# Design review: a nanobody against a Micromonospora anti-sigma factor antagonist

The starting design is a 113-residue nanobody (VHH) that lies against a largely helical face of an anti-sigma factor antagonist from Micromonospora. All structures and binding effects described here are computed predictions, not experimental findings.

Target sequence: MSVVGDRFVSMEQRDDRLHMEITVADHAVEMRATGEVDIATVGAFRSALWAAPARPALRLDLSGVSLLSAAGVRALVAAHLRVRARGGELVLLRPDPVVERVLRATGLHRVIPIVDPCSDRELVPC

Starting nanobody: DVQLVESGGGLVQPGGSLRLSCAASESLGGIFYIAWYRQGPGEQRELVAVIWDDGFTEYADSVKGRFTISRDNAKNMVYLLMSNLRPEDTAVYYCNRSPYAPWGQGTQVTVSS

Numbering runs sequentially along each chain, without an antibody scheme.

The nanobody's Y33 in CDR1, with V50 and W52 in CDR2, covers a hydrophobic patch formed by target V77 and L81. Nearby, binder W52 and F56 rest against target R74, while binder D54 and E58 form salt bridges with target R74 and R46, respectively. In CDR3, P99 meets target L81 and R84, and Y100 meets target H80. The framework also takes part: L47 lies against target W50, L81 and R82, A60 against target W50, and Y37 against target A85, while Q44 hydrogen-bonds to the backbone of target R86.

Each mutant is built on, and compared with, the incumbent, meaning the best design so far.

## The CDR2 acids and CDR1 aromatics

The first mutant combines D54F and E58W, and it is predicted to bind far more loosely than the starting design. Each mutation replaces a carboxylate paired with a target arginine, R74 or R46, with a large neutral ring, and the mutant has no reliable modelled pose. Lost charge pairing is a likely cause, although added bulk may contribute. Neither mutation is kept.

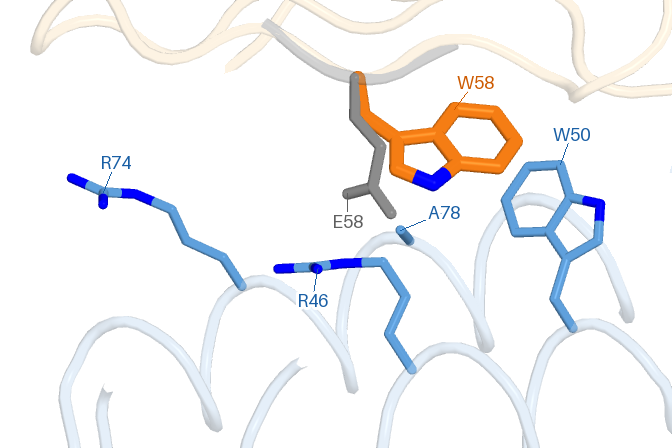
E58W is laid onto the earlier design's pose, with the old side chain in gray, the new one in orange and target R46, W50, R74 and A78 in blue. These views use one predicted model apiece and draw its polar contacts as dashes; the discussion ignores those that don't recur across predictions.

The F32Y and Y33T mutant is a far weaker predicted binder than the starting design, which stays in place. Binder F32 only grazes target V77, whereas Y33 covers both target V77 and L81. Threonine is probably too small to replace that ring, but the mutant cannot be placed with confidence, and the two effects are not separated.

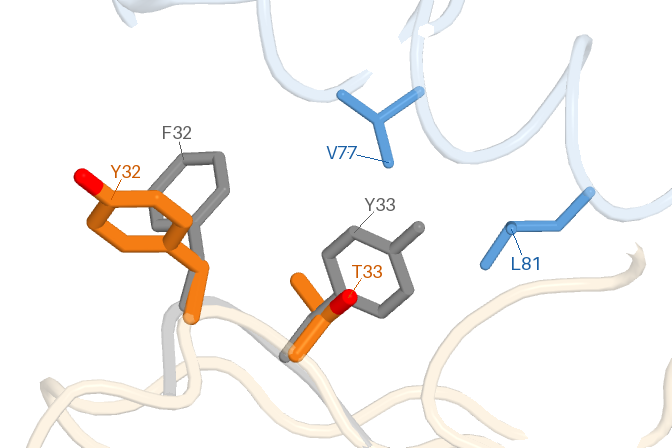
Y33T and F32Y are laid onto the earlier design's pose beside target V77 and L81.

## CDR3 and the flank of CDR2

Modelling places Y59W with P99A far above the starting design, and this mutant becomes the incumbent. Binder position 59 stays peripheral, with tyrosine brushing target W50 and tryptophan brushing target R46 and W50. A99 keeps the proline's contacts with target L81 and R84, and binder L47 gains a contact with target A78. Removing proline's backbone constraint may let CDR3 settle better, but these small contact changes do not explain so large a gain.

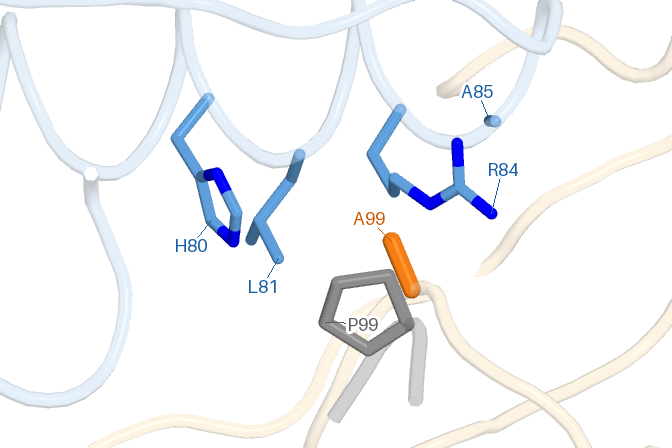
P99A is shown with target H80, L81, R84 and A85.

According to the prediction, the F56N and Y100H mutant binds far worse than the incumbent, and it is dropped. N56 still touches target R74, but offers less flat surface to the arginine than phenylalanine does. H100 only skims target R84, where the tyrosine lies against both target H80 and R84. Poorer packing at either site could account for the decline.

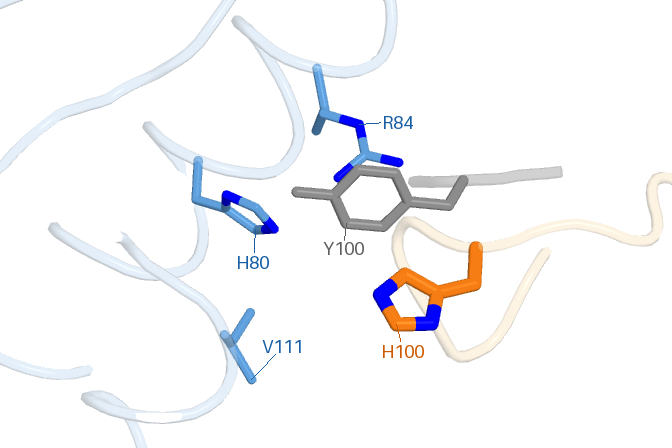
Y100H is shown with target H80, R84 and V111.

## The hydrophobic patch and its neighboring arginines

With Y33F and W59M, the resulting binder is predicted to be looser than the incumbent and is set aside. F33 retains the tyrosine's contacts with target V77 and L81, while M59 loses the tryptophan's light touch on target R46 and W50. The cost could come from the missing hydroxyl at 33 or the missing ring at 59, and the contacts do not settle which.

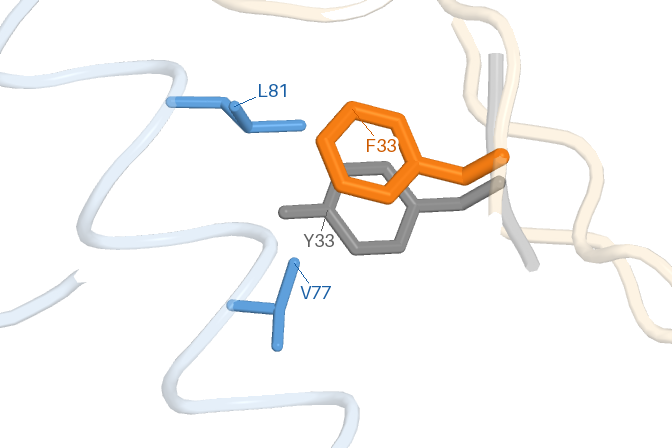
Y33F is shown against target V77 and L81.

The E58D and S98W mutant is expected to be a far weaker binder, so the incumbent stands. D58 keeps the salt bridge to target R46 but lacks the glutamate's contact with target A78. Binder S98 hardly reaches target L81, whereas W98 lies against target V111. The shorter acid may fit less well, or the tryptophan may crowd CDR3; either way, a retained salt bridge and a new contact do not ensure a better prediction.

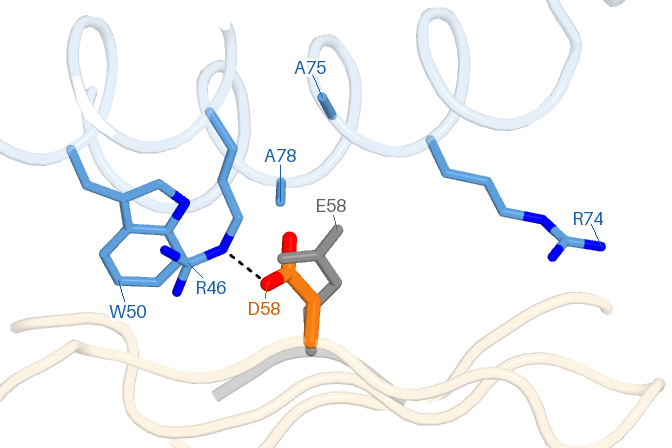
E58D is shown among target R46, W50, R74, A75 and A78.

The calculation puts Y33F with Y100V below the incumbent, and neither is retained. F33 again covers target V77 and L81, while V100 keeps the contact with target R84 and loses the one with target H80. Both mutants carrying Y33F fall behind, which suggests a role for the hydroxyl, although each has a second mutation that could be responsible.

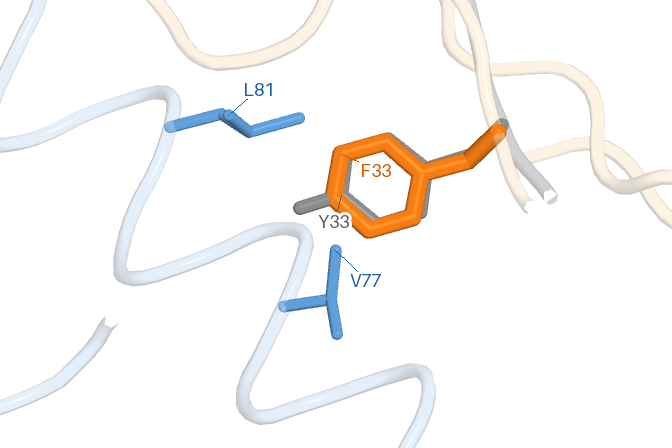
Y33F is drawn beside target V77 and L81.

The prediction has the F32W and Y100D mutant binding better than the incumbent, and both mutations are carried forward. Binder F32 has no consistent contact in the outgoing incumbent, but the larger W32 reaches target V73 and V77. D100 exchanges the tyrosine's packing against target H80 and R84 for a salt bridge with R84. Wider hydrophobic coverage and a complementary charge are both plausible sources of the gain.

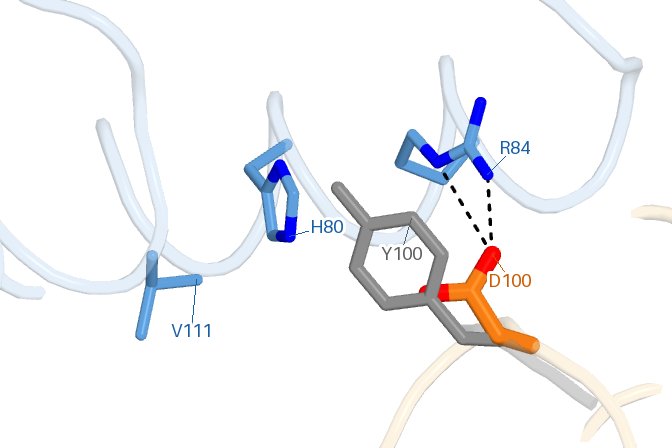
Y100D is shown with target H80, R84 and V111.

Next come Y33I and S98T, which give a far looser predicted binder and are not adopted. I33 only grazes target V77 and L81, the pair that tyrosine covers, while T98 is as marginal to target L81 as serine is. The pose shifts, separating binder W32 from target V73 and binder A99 from target L81. This suggests that hydrophobicity alone is insufficient at position 33, where the ring's reach may help seat the nanobody.

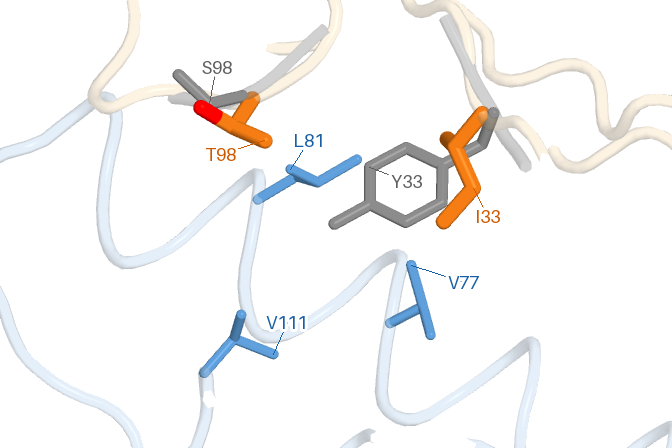
Y33I and S98T are shown with target V77, L81 and V111.

## The surface around target R74 and R46

The W52R and W59F mutant is modelled as a far weaker binder than the incumbent and is discarded. Binder W52 lies against target R74 and V77, while W59 only brushes target W50. No dependable pose emerges for the mutant. An arginine at 52 would put positive charge beside target R74 and remove an aromatic surface, which makes it the likelier cause.

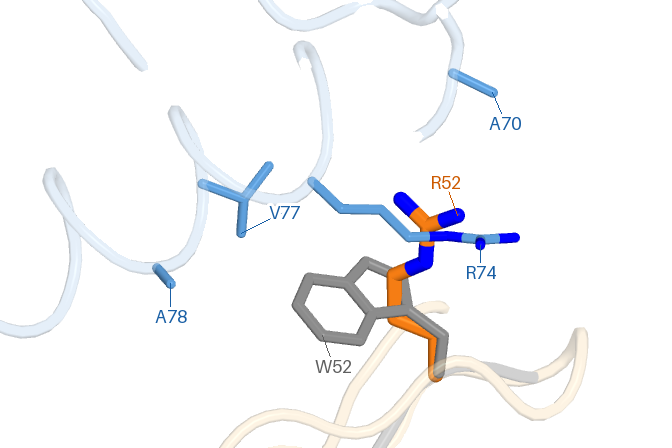
W52R is laid onto the earlier design's pose among target A70, R74, V77 and A78.

Modelling places F56W with D100Q about level with the incumbent, which is retained. W56 rests on target R74 as phenylalanine does, and Q100 replaces the salt bridge to target R84 with a hydrogen bond and packing. Binder S98 gains a backbone hydrogen bond to target R84, and binder A99 gains contact with target A85. A neutral polar partner may therefore serve that arginine adequately, unless the two mutations have offsetting effects.

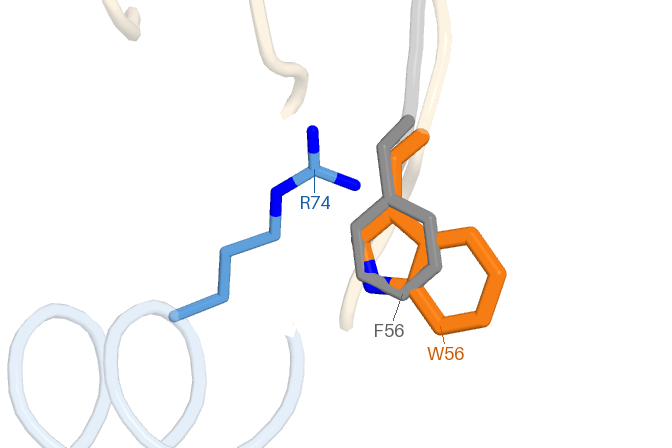
F56W is shown against target R74.

According to the prediction, the Y33Q and E58Y mutant binds far worse than the incumbent, and it goes no further. It gives up both the ring covering target V77 and L81 and the acid paired with target R46. Its placement is too uncertain to describe new contacts, and either loss could explain the result.

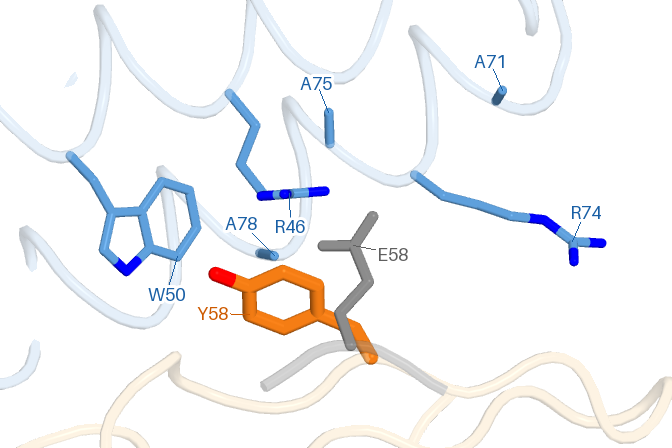
E58Y is shown among target R46, W50, R74 and A78.

When Y33V and E58T are evaluated together, predicted binding is far looser and the incumbent holds. V33 makes only faint contact with target L81, and T58 skims target R46 and A78 without the salt bridge. As in the Y33I mutant, the pose shifts, with binder W32 leaving target V73 and binder A99 leaving target L81. The repetition supports the inference that short, branched side chains cannot stand in for the ring at 33.

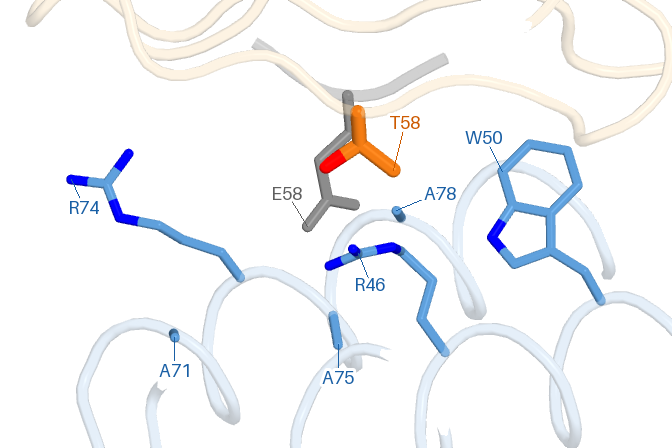
E58T is shown among target R46, W50, R74 and A78.

## The loops along target V73 to A85

The W32F and A99G mutant is about equal to the incumbent in predicted binding and does not replace it. F32 loses the tryptophan's contacts with target V73 and V77. G99 trades the alanine's packing against target L81 and R84 for a hydrogen bond between its backbone and that of target A85. The new bond may compensate for the lost packing, or the W32 contacts may matter less than they appear to.

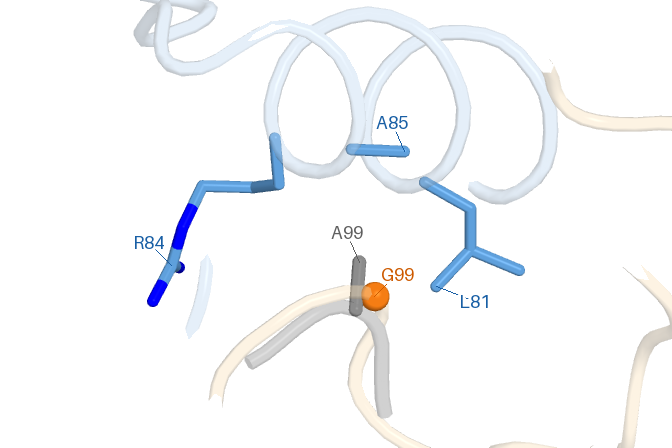
A99G is shown with target L81, R84 and A85.

The calculation ranks W52S with F56L far below the incumbent, and both are dropped. These mutations remove the two binder rings that rest on target R74, one of which also meets target V77, and the mutant has no well-defined pose. Serine and leucine probably cannot supply the broad, flat surface that suits an arginine side chain.

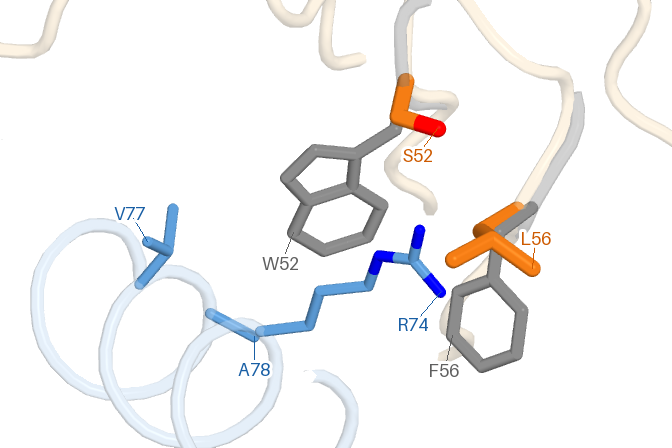
F56L and W52S are laid onto the earlier design's pose beside target R74, V77 and A78.

By prediction, the W52F and S98T mutant binds better than the incumbent and takes its place. F52 keeps the tryptophan's contacts with target R74 and V77, and T98, like serine, scarcely meets target L81. New contacts form between binder V50 and target A78, binder E58 and target R74, and binder A99 and target A85. A smaller ring may let the surfaces sit closer, though neither mutation is tested alone. S98T also appears in the much weaker predicted binder carrying Y33I, which points to the isoleucine as the liability there.

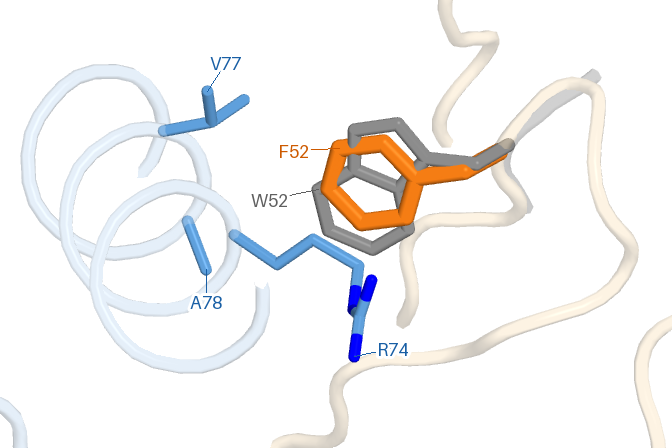
W52F is shown with target R74, V77 and A78.

The pairing of F52Q and D100S yields a binder predicted to be far looser than the incumbent, and it is rejected. Glutamine removes the ring against target R74 and V77, and serine removes the charge paired with target R84. The mutant cannot be positioned reliably, and both losses may contribute.

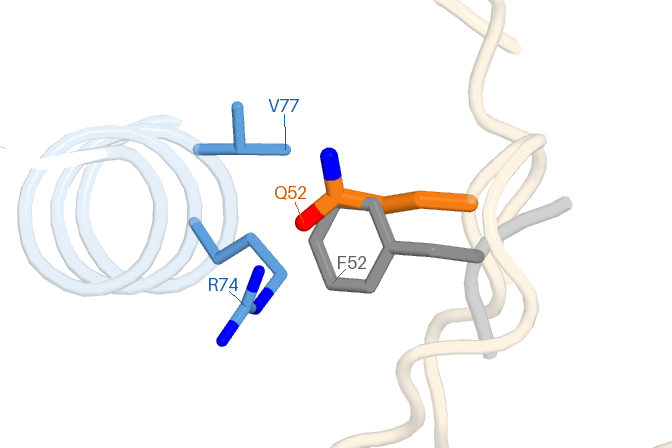
F52Q is shown with target R74 and V77.

## The interface as a whole

The best design overall carries F32W, W52F, Y59W, S98T, P99A and Y100D. It is predicted to bind far better than the starting nanobody, and its interface is modelled with confidence.

Final nanobody: DVQLVESGGGLVQPGGSLRLSCAASESLGGIWYIAWYRQGPGEQRELVAVIFDDGFTEWADSVKGRFTISRDNAKNMVYLLMSNLRPEDTAVYYCNRTADAPWGQGTQVTVSS

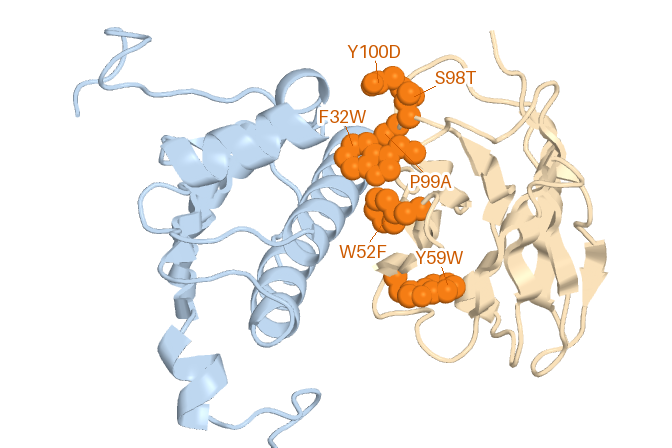
The final complex is shown with the target in pale blue, the binder in pale orange and the side chains that differ from the start as orange spheres.

The predictions favor a binder that covers the target's hydrophobic strip of V73, V77, A78 and L81 and pairs acids with the surrounding arginines. Since every mutant carries two mutations, preferences at single positions remain inferences.

Over the strip, the favored binder residues are tyrosine at 33 and an aromatic at 52, with phenylalanine there in the best design. Binder L47 and V50 support them, although neither is varied. Tryptophan at 32 extends coverage to target V73, T106 and L108, but phenylalanine does about as well when paired with glycine at 99.

Around the strip, the predictions favor binder D54 and an aromatic at 56 for target R74, binder E58 for target R46, and aspartate or possibly glutamine at 100 for target R84. They also lean toward a small residue at binder position 99. Binder W59 and T98 arrive with improvements but have no clear contact role.

The changes to avoid, on these predictions, are replacing the binder's rings at 33, 52 or 56 with nonaromatic side chains, removing the acids at 54 and 58, and placing positive charge beside target R74. Shortening the acid at 58 and adding a bulky ring at 98 are also disfavored, at least in combination.